# A minibinder against a bacterial peptidase S1 domain

The surface covered by this binder was mostly loops, with a few short stretches of helix and strand. It belonged to a peptidase S1 domain-containing protein from Pseudomonadota, and the 64-residue binder met it with strands and loops of its own.

Target sequence: MIVTRRRFAAAALLLAAAPRPADAVIVLDSTWRAEGGFRAHLALADQPQFASVIALSSDDGQVWGSASGTWIGNVRGRARILTAAHVFNRGGAADDYVYRAPDGTAMQGTDLVFHPLYNWNNAERTGYDFAIVQLDGPIEDGGAPPVLYGDNREDGQRIVMVGWGSRGIGSVGQKPKYYIEPGKAAATNKIDEIMDAVHPVPKSGDAGNWLGVTLRRESEGAERLDGILGSGDSGGSAWLRTQGGGWAICGVNANGNGDTYGSQSWFARVSGVRDWLTATVPGLRFVT

Starting binder: MYSIGEFEYNGKKYRLKVKHKLSPKSDLKVPVEVDGKRFVLLKLKDEFYLVVPNSEEVIKVYLE

Predicted complex (target, then binder):
């Protein structure tokens, strides 16, 4: 009858269609050994506020996580994905990738806008590593659209970085033997650097375009789930807790200088491009 | 388009041509079949590998 058919079909499809993704971020050896590999970082990424962090595929959805992105809302029935400009070529198009909706559906990109100040000749130095992709339909059942951090007090705050990239441990970095499918993971860290657009530059306090973290050992003050970005995490997002206790996107996963202890990762600073984001994606909400 | 130089698998030699024009700037993760087995062509640290997901099976490969 109707109720039995609805219940059976919905439950069976959801369970069968959504194996948990695994991978992304470079993590502590101690946590990796104590907690069954990357399992705790997979569980962190599985928290409902991070449902909006999605994978991109450069091969029509046969393999996910060549890059990452974050759904930030629907405008007139079409999803908007915040990602990094550098995951595209100069002159690239939205259909260079397909996009994994939270329910696992592969979606098509129909439009692509880069931040106008992103410098294709000096990508690592200028910041503004942002792109917005419009998809061919809405994203639904990904939870509420995320809010974005609109203040300039990121320095010293703890974040969660989320992506679909490659795995590693701090002692050895990324290795091919750590590859698993599917792969969405998260790690924590503390922002210890805000930088101007010119890399490397002196820290500028609350005026810079980049947010930075460093992979430290536990003996150096790292927390259990600390990490840095791996390959393919680019375009995903960094999140902080707001004063109201919710979560807000503070950065786009963008860059790094290595994959072992002492290496740094950098995020394109969302608060520094609020006007562009608001002009590009109507209806965004910013919090402090 | 990626051309993978000669490599060995199960005592046989292979070469691959991998269609991948959509975005050369991202990390590479592309399915490849060798002798009926699924691998993923993976780029890490400017090196290329054929990996079997959820396995330690890895073949290092090179672009031509």
């Amino acid at each position: 009858m109707i109720v039995t058919r609805r219940r059976f079909a919905a439950a069976a499809l959801l369970l069968a269609a959504a194996p948990r993704p695994a991978d992304a971020v470079i993590v502590l050896d101690s946590t990796w050994r104590a907690e069954g590999g990357f399992r705790a970082h997979l569980a962190l990424a599985d928290q409902p506020q991070f449902a909006s962090v999605i994978a991109l595929s450069s091969d029509d959805g046969q393999v996910w996580g060549s890059a990452s992105g974050t759904w930030i809302g629907n405008v007139r029935g079409r999803a908007r994905i915040l990602t990094a400009a550098h995951v595209f070529n100069r002159g690239g198009a939205a259909d260079d990738y397909v996009y994994r909706a939270p329910d696992g559906t592969a979606m098509q990109g129909t439009d692509l806008v880069f931040h106008p100040l992103y410098n294709w000749n000096n990508a690592e130095r200028t910041g503004y590593d942002f792109a917005i992709v419009q998809l061919d339909g809405p994203i639904e059942d990904g939870g509420a659209p995320p809010v974005l951090y609109g203040d300039n007090r990121e320095d010293g705050q703890r974040i969660v970085m989320v992506g679909w990239g490659s795995r590693g441990i701090g002692s050895v970095g990324q290795k091919p033997k750590y590859y698993i499918e599917p792969g969405k993971a998260a790690a924590t860290n503390k922002i210890d650097e805000i930088m101007d657009a010119v890399h490397p530059v002196p820290k500028s306090g609350d005026a810079g375009n980049w947010l930075g973290v460093t992979l430290r050992r536990e003996s150096e003050g790292a927390e259990r789930l600390d990490g840095i970005l791996g390959s393919g995490d680019s375009g995903g997002s960094a999140w902080l807790r707001t004063q109201g206790g919710g979560w807000a996107i503070c950065g786009v996963n963008a860059n790094g200088n290595g994959d072992t202890y002492g290496s740094q990762s950098w995020f394109a600073r969302v608060s520094g491009v609020r006007d562009w984001l608001t002009a590009t994606v109507p209806g965004l909400r910013f919090v402090t | 388009m990626y051309s993978i130089g000669e490599f060995e698998y199960n005592g046989k030699k292979y070469r691959l041509k991998v269609k991948h024009k959509l975005s050369p700037k991202s990390d590479l993760k592309v399915p490849v079949e060798v002798d009926g087995k699924r691998f993923v062509l993976l780029k890490l640290k400017d090196e290329f590998y054929l990996v079997v997901p959820n396995s330690e099976e890895v073949i290092k490969v090179y672009l031509e």

All structures and outcomes here came from computation, not experiment. Each round introduced mutations into the baseline, the best design up to that point.

## The central strands and the neighboring loop

We began with Lys29Asp and Leu42Ala, a variant predicted to show far weaker binding than the baseline. It could not be placed reliably on the target. Binder Lys29 had lain against target Val63, Gly65 and Tyr179 and hydrogen-bonded to the backbone of Gly65 and Trp164, while binder Leu42 had covered Pro176 and Tyr179. Shortening both may have hollowed out the interface, although their effects could not be separated.

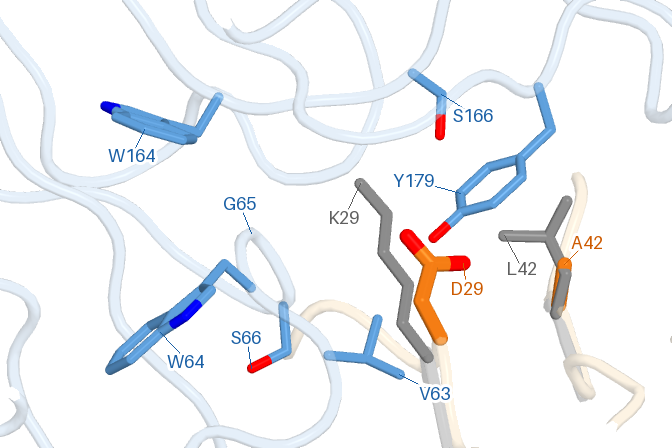
Lys29Asp and Leu42Ala laid onto the earlier pose near target Val63, Gly65 and Tyr179, with old side chains gray, new ones orange and target residues blue. These views use one predicted model apiece and draw its polar contacts as dashes; only those that persist from model to model count as bonds in the text.

Next came Ser23Thr and Asp27Thr, and this binder was expected to bind more avidly than the baseline. In the binder's loop, Ser23 had only grazed target Val87 and Phe88, whereas Thr23 rested on Asn89. Thr27 stayed against Ser231 and Gly232, giving up the aspartate's hydrogen bond to the Gly232 backbone but adding Ser66. Threonine's methyl group may have improved the fit at either site. Both mutations were carried forward.

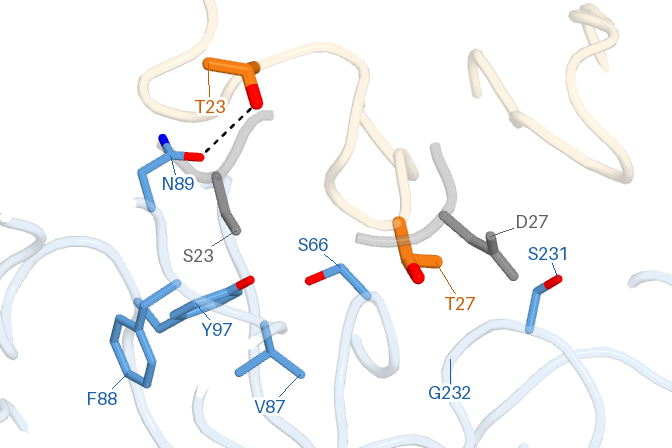
Ser23Thr and Asp27Thr with target Ser66, Asn89, Ser231 and Gly232.

For the third round, Arg38Val with Val51Met, the predicted effect was much weaker binding. Again, no trustworthy pose emerged. Binder Arg38 had linked the backbone of target Gln62 to Glu181 through a hydrogen bond and a salt bridge, neither of which a valine side chain can form. Binder Val51 had sat on Pro176 and Tyr179, where methionine may have been too long. We kept the baseline.

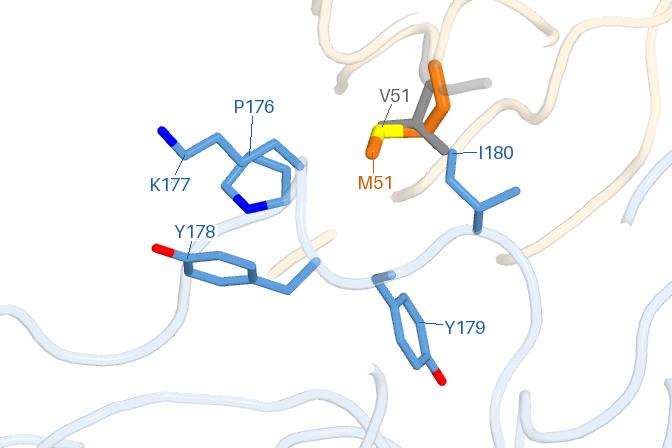
Val51Met with target Pro176 and Tyr179.

## The margins of the interface

The Ser55Tyr variant was predicted to bind on par with the baseline. The binder's loop serine had hardly reached target Lys177 and Tyr179; tyrosine leaned on Arg20, Lys177 and Tyr178. But the pose moved, separating binder Lys21 from target Asp96 and binder Val51 from target Pro176. Gains and losses apparently canceled, and serine stayed.

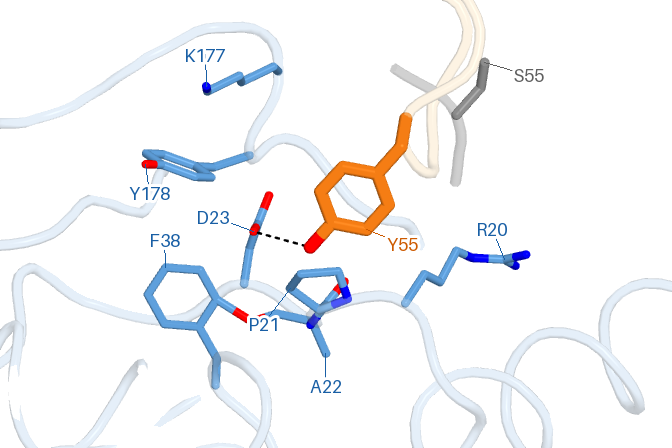
Ser55Tyr with target Arg20, Lys177 and Tyr178.

With Pro31Ala, the binder was expected to hold the target more tightly than the baseline. The binder's strand proline had touched target Asp59, Gln62 and Val63. Alanine kept Gln62 and formed a backbone hydrogen bond to Asp59, plausibly because it has the amide hydrogen that proline lacks. As the pose adjusted, binder Val30 reached Asp59 and binder Ser26 bonded to the backbone of target Val87, while binder His20 lost its bond to target Ser58. This became the baseline.

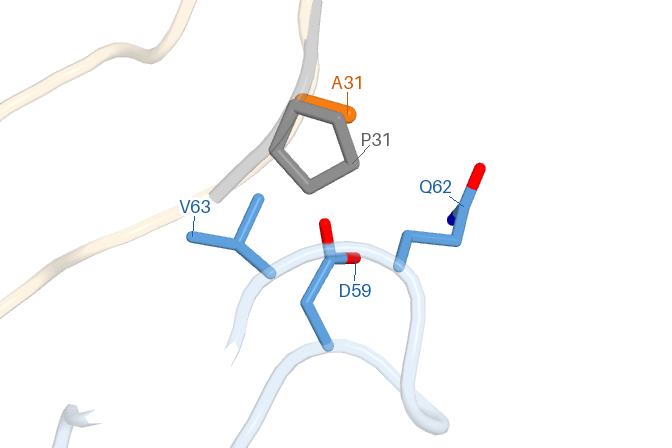
Pro31Ala with target Asp59, Gln62 and Val63, the old binder laid onto the new pose.

Leu44Gln with Glu64Asp was expected to make binding neither stronger nor weaker. Binder Leu44 had spanned target Gln174, Lys175 and Pro176; glutamine retained Gln174 and Pro176, suggesting some tolerance for polarity. Binder position 64 had no lasting contact either way. The pose shifted, bringing binder residues 18 to 20 against target Leu13 and breaking the bond from Ser26 to Val87. Neither mutation was kept.

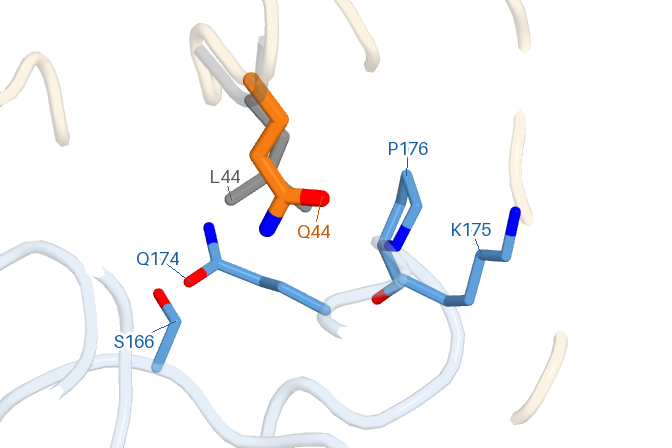
Leu44Gln with target Gln174, Lys175 and Pro176.

Ser55Tyr then returned on the Ala31 background, where its modelled binding again matched the baseline. This time the ring met target Lys177, Tyr178 and Ile180. In the altered pose, binder Lys45 packed against target Asp259, but binder Thr27 lost a hydrogen bond to the Gly232 backbone and binder Glu56 left Lys177. It looked like another even trade, and was set aside.

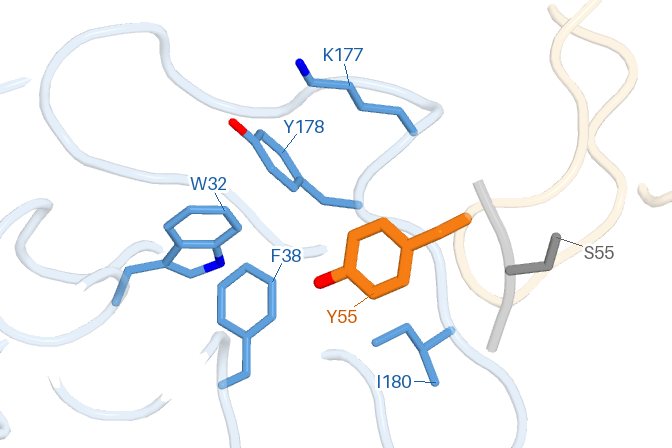
Ser55Tyr with target Lys177, Tyr178 and Ile180.

## The loop facing Asn89 and the patch around Tyr179

The binder with Leu22Asn and Thr27Asp was predicted to bind more avidly than the baseline. Binder Leu22 had lain on target Ser58 and Tyr97; asparagine instead hydrogen-bonded to Asn89, one amide finding another. Binder Asp27 merely brushed Ser66, His86 and Val87, without the threonine's bond to Gly232.

The pose also changed. Binder Lys21 bonded to the backbone of target Asp95, and binder Thr23 moved from Asn89 to Ser58 and Asp96, while the bonds from Ser26 to Val87 and Lys29 to Trp164 disappeared. The new arrangement may have mattered more than any single contact. We carried both mutations forward.

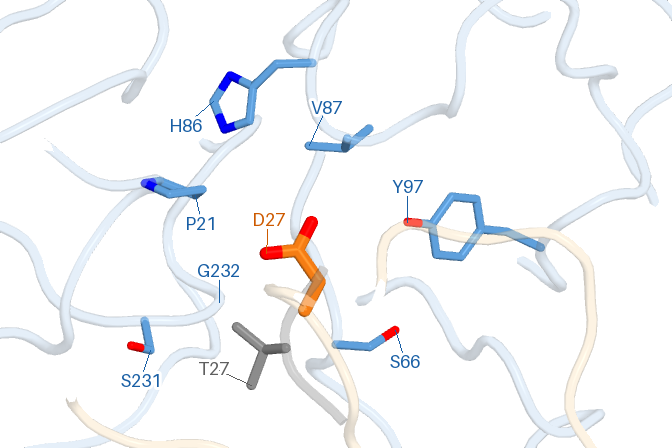
Thr27Asp with target Ser66, His86, Val87 and Gly232.

The computed effect of Pro24Ser with Val58Ile was weaker binding. Binder Pro24 had nestled against target Val87, Phe88 and Asn89, whereas serine only skimmed that area, and the pose shifted. Binder position 58 touched Pro176 and Lys177 with either side chain. Losing proline's nonpolar, rigid ring seemed the likelier cause, though it was not tested alone. The baseline stood.

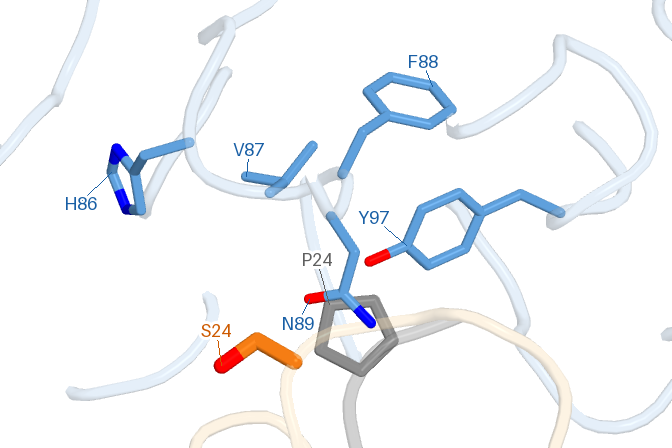
Pro24Ser with target Val87, Phe88 and Asn89.

The Val51Arg and Pro53Glu variant was predicted to bind more weakly than the baseline. Binder Arg51 hydrogen-bonded to the backbone of target Pro176 and Tyr179, replacing valine's packing. Binder Pro53 had covered Tyr179 and Glu181, but glutamate found no stable partner, perhaps repelled by Glu181. Although binder Asp27 gained bonds to Ser231 and Gly232, the shifted pose cost Lys29 its packing on Val63 and Gly65, and binder Asn54 its backbone bond with Tyr179. We dropped the pair.

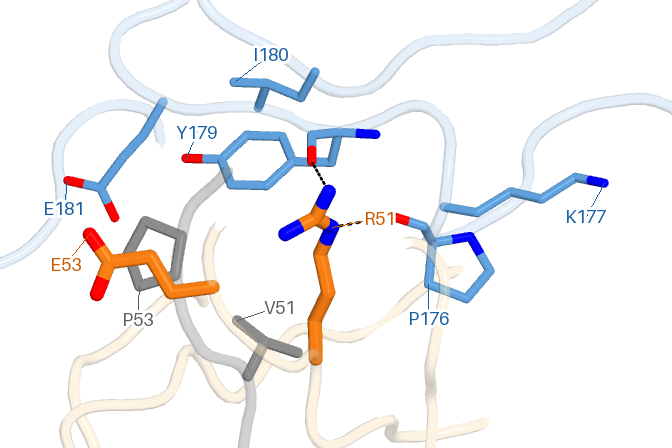
Val51Arg and Pro53Glu with target Pro176, Tyr179 and Glu181.

With Asp27Thr and Glu33Lys, the binder was expected to bind more avidly than the baseline. Where binder Asp27 had been only loosely engaged, threonine fitted against target Ser66 and Val87 and hydrogen-bonded to Tyr97, a good use of its methyl and hydroxyl. Binder position 33 made no persistent contact before or after. That pointed toward threonine, although a longer-range effect of the charge reversal remained possible. Both were adopted.

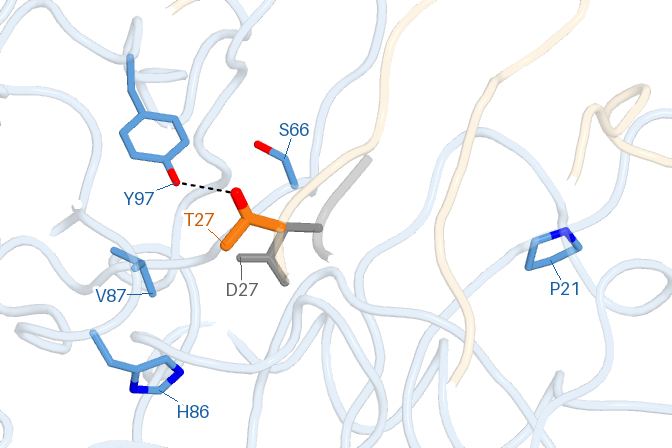
Asp27Thr with target Ser66, Val87 and Tyr97.

## The strands and their flanking loops

Lys29Gln with Leu42Phe was predicted to weaken binding. Binder Gln29 preserved most of the lysine's contacts, no longer packing on target Gly65 but adding hydrogen bonds to Ser58 and Tyr179. Binder Phe42 touched Pro176 as well as the leucine's partner, Tyr179, and binder Thr27 gained a backbone bond to Ser66. These contacts did not explain the decline; lost charge or crowding might have contributed. The baseline remained.

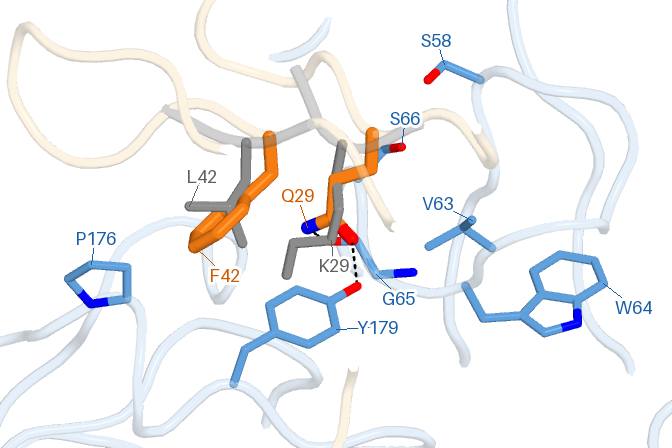
Lys29Gln and Leu42Phe with target Ser58, Gly65, Pro176 and Tyr179.

The Glu56Gly variant was predicted to bind about as well as the baseline. The binder's loop glutamate had rested against target Lys177, which glycine scarcely reached. Despite the opposite charges, that contact apparently contributed little. Glutamate stayed.

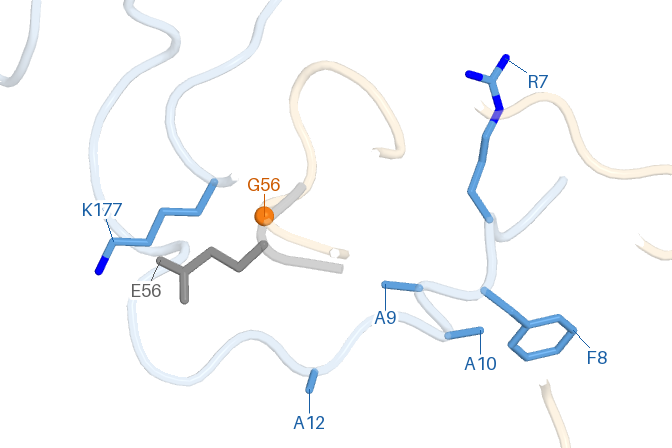
Glu56Gly with target Lys177.

The binder with Thr23Arg and Arg38Lys was expected to bind less avidly than the baseline. Binder Arg23 kept the threonine's packing on target Ser58, Asp96 and Tyr97 and added hydrogen bonds to Ser58, Asp96 and Asn89. Binder Lys38 retained the Glu181 salt bridge but lost the bond to the Gln62 backbone, perhaps lacking arginine's broad guanidinium group. Binder Lys21 also lost its salt bridge to target Asp60. Either mutation could have been responsible, and neither was kept.

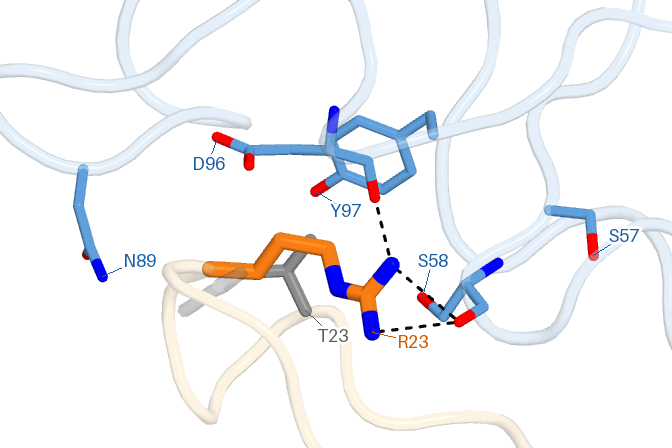
Thr23Arg with target Ser58, Asn89, Asp96 and Tyr97.

The predicted effect of Leu44Phe was weaker binding. The binder's new ring kept leucine's contacts with target Gln174, Lys175 and Pro176 and added Ser166. The pose shifted, giving binder Thr27 and Lys29 backbone bonds to Ser66 and Ser58. Those gains left the outcome unexplained, though with glutamine tolerated earlier, ring bulk was a possible cause. Leucine stayed.

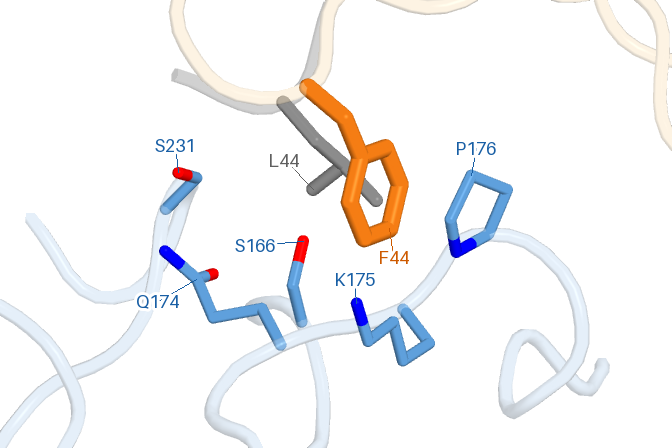
Leu44Phe with target Ser166, Gln174, Lys175 and Pro176.

## What this surface asks of a binder

The best design came from round eleven and differed from the start by Leu22Asn, Ser23Thr, Asp27Thr, Pro31Ala and Glu33Lys. It was predicted to bind far better than the starting binder, with a confidently modelled interface.

Final binder: MYSIGEFEYNGKKYRLKVKHKNTPKSTLKVAVKVDGKRFVLLKLKDEFYLVVPNSEEVIKVYLE

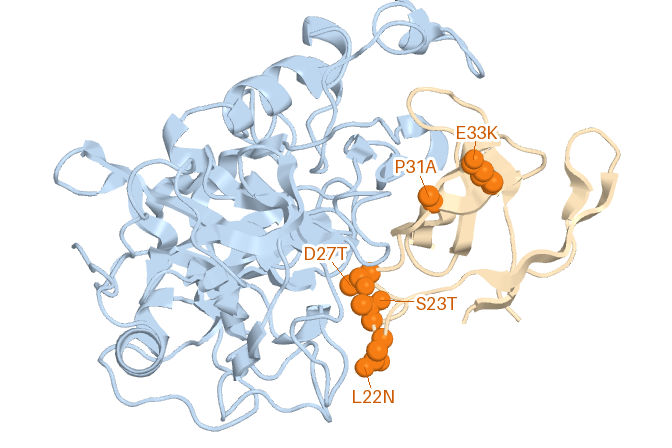
The final complex, with the target pale blue, the binder pale orange and side chains that differ from the start as orange spheres.

The predictions favored modest nonpolar side chains over target Pro176 and Tyr179, supplied by binder Val40, Leu42, Leu44, Val51 and Pro53, alongside Tyr49. Around them, binder Lys29 reached the Gly65 backbone, Arg38 linked Gln62 with Glu181, Asn54 paired with the Tyr179 backbone, and Lys21 and Lys45 met Asp60 and Asp259.

In the binder's loop, the favored combination was compact: Asn22 bonding to target Asn89, Thr23 against Ser58 and Asp96, Pro24 on Val87 and Phe88, and Thr27 bonding to Tyr97. The clearest single predicted gain came from alanine at binder position 31, with its backbone free to bond to Asp59.

The mutations tried at binder positions 55 and 56 made little predicted difference. The predictions argued against phenylalanine at 44 and, on evidence from paired mutations only, against replacing Pro24, Lys29, Arg38, Leu42, Val51 or Pro53. Here, extra contacts alone were a poor guide to predicted binding.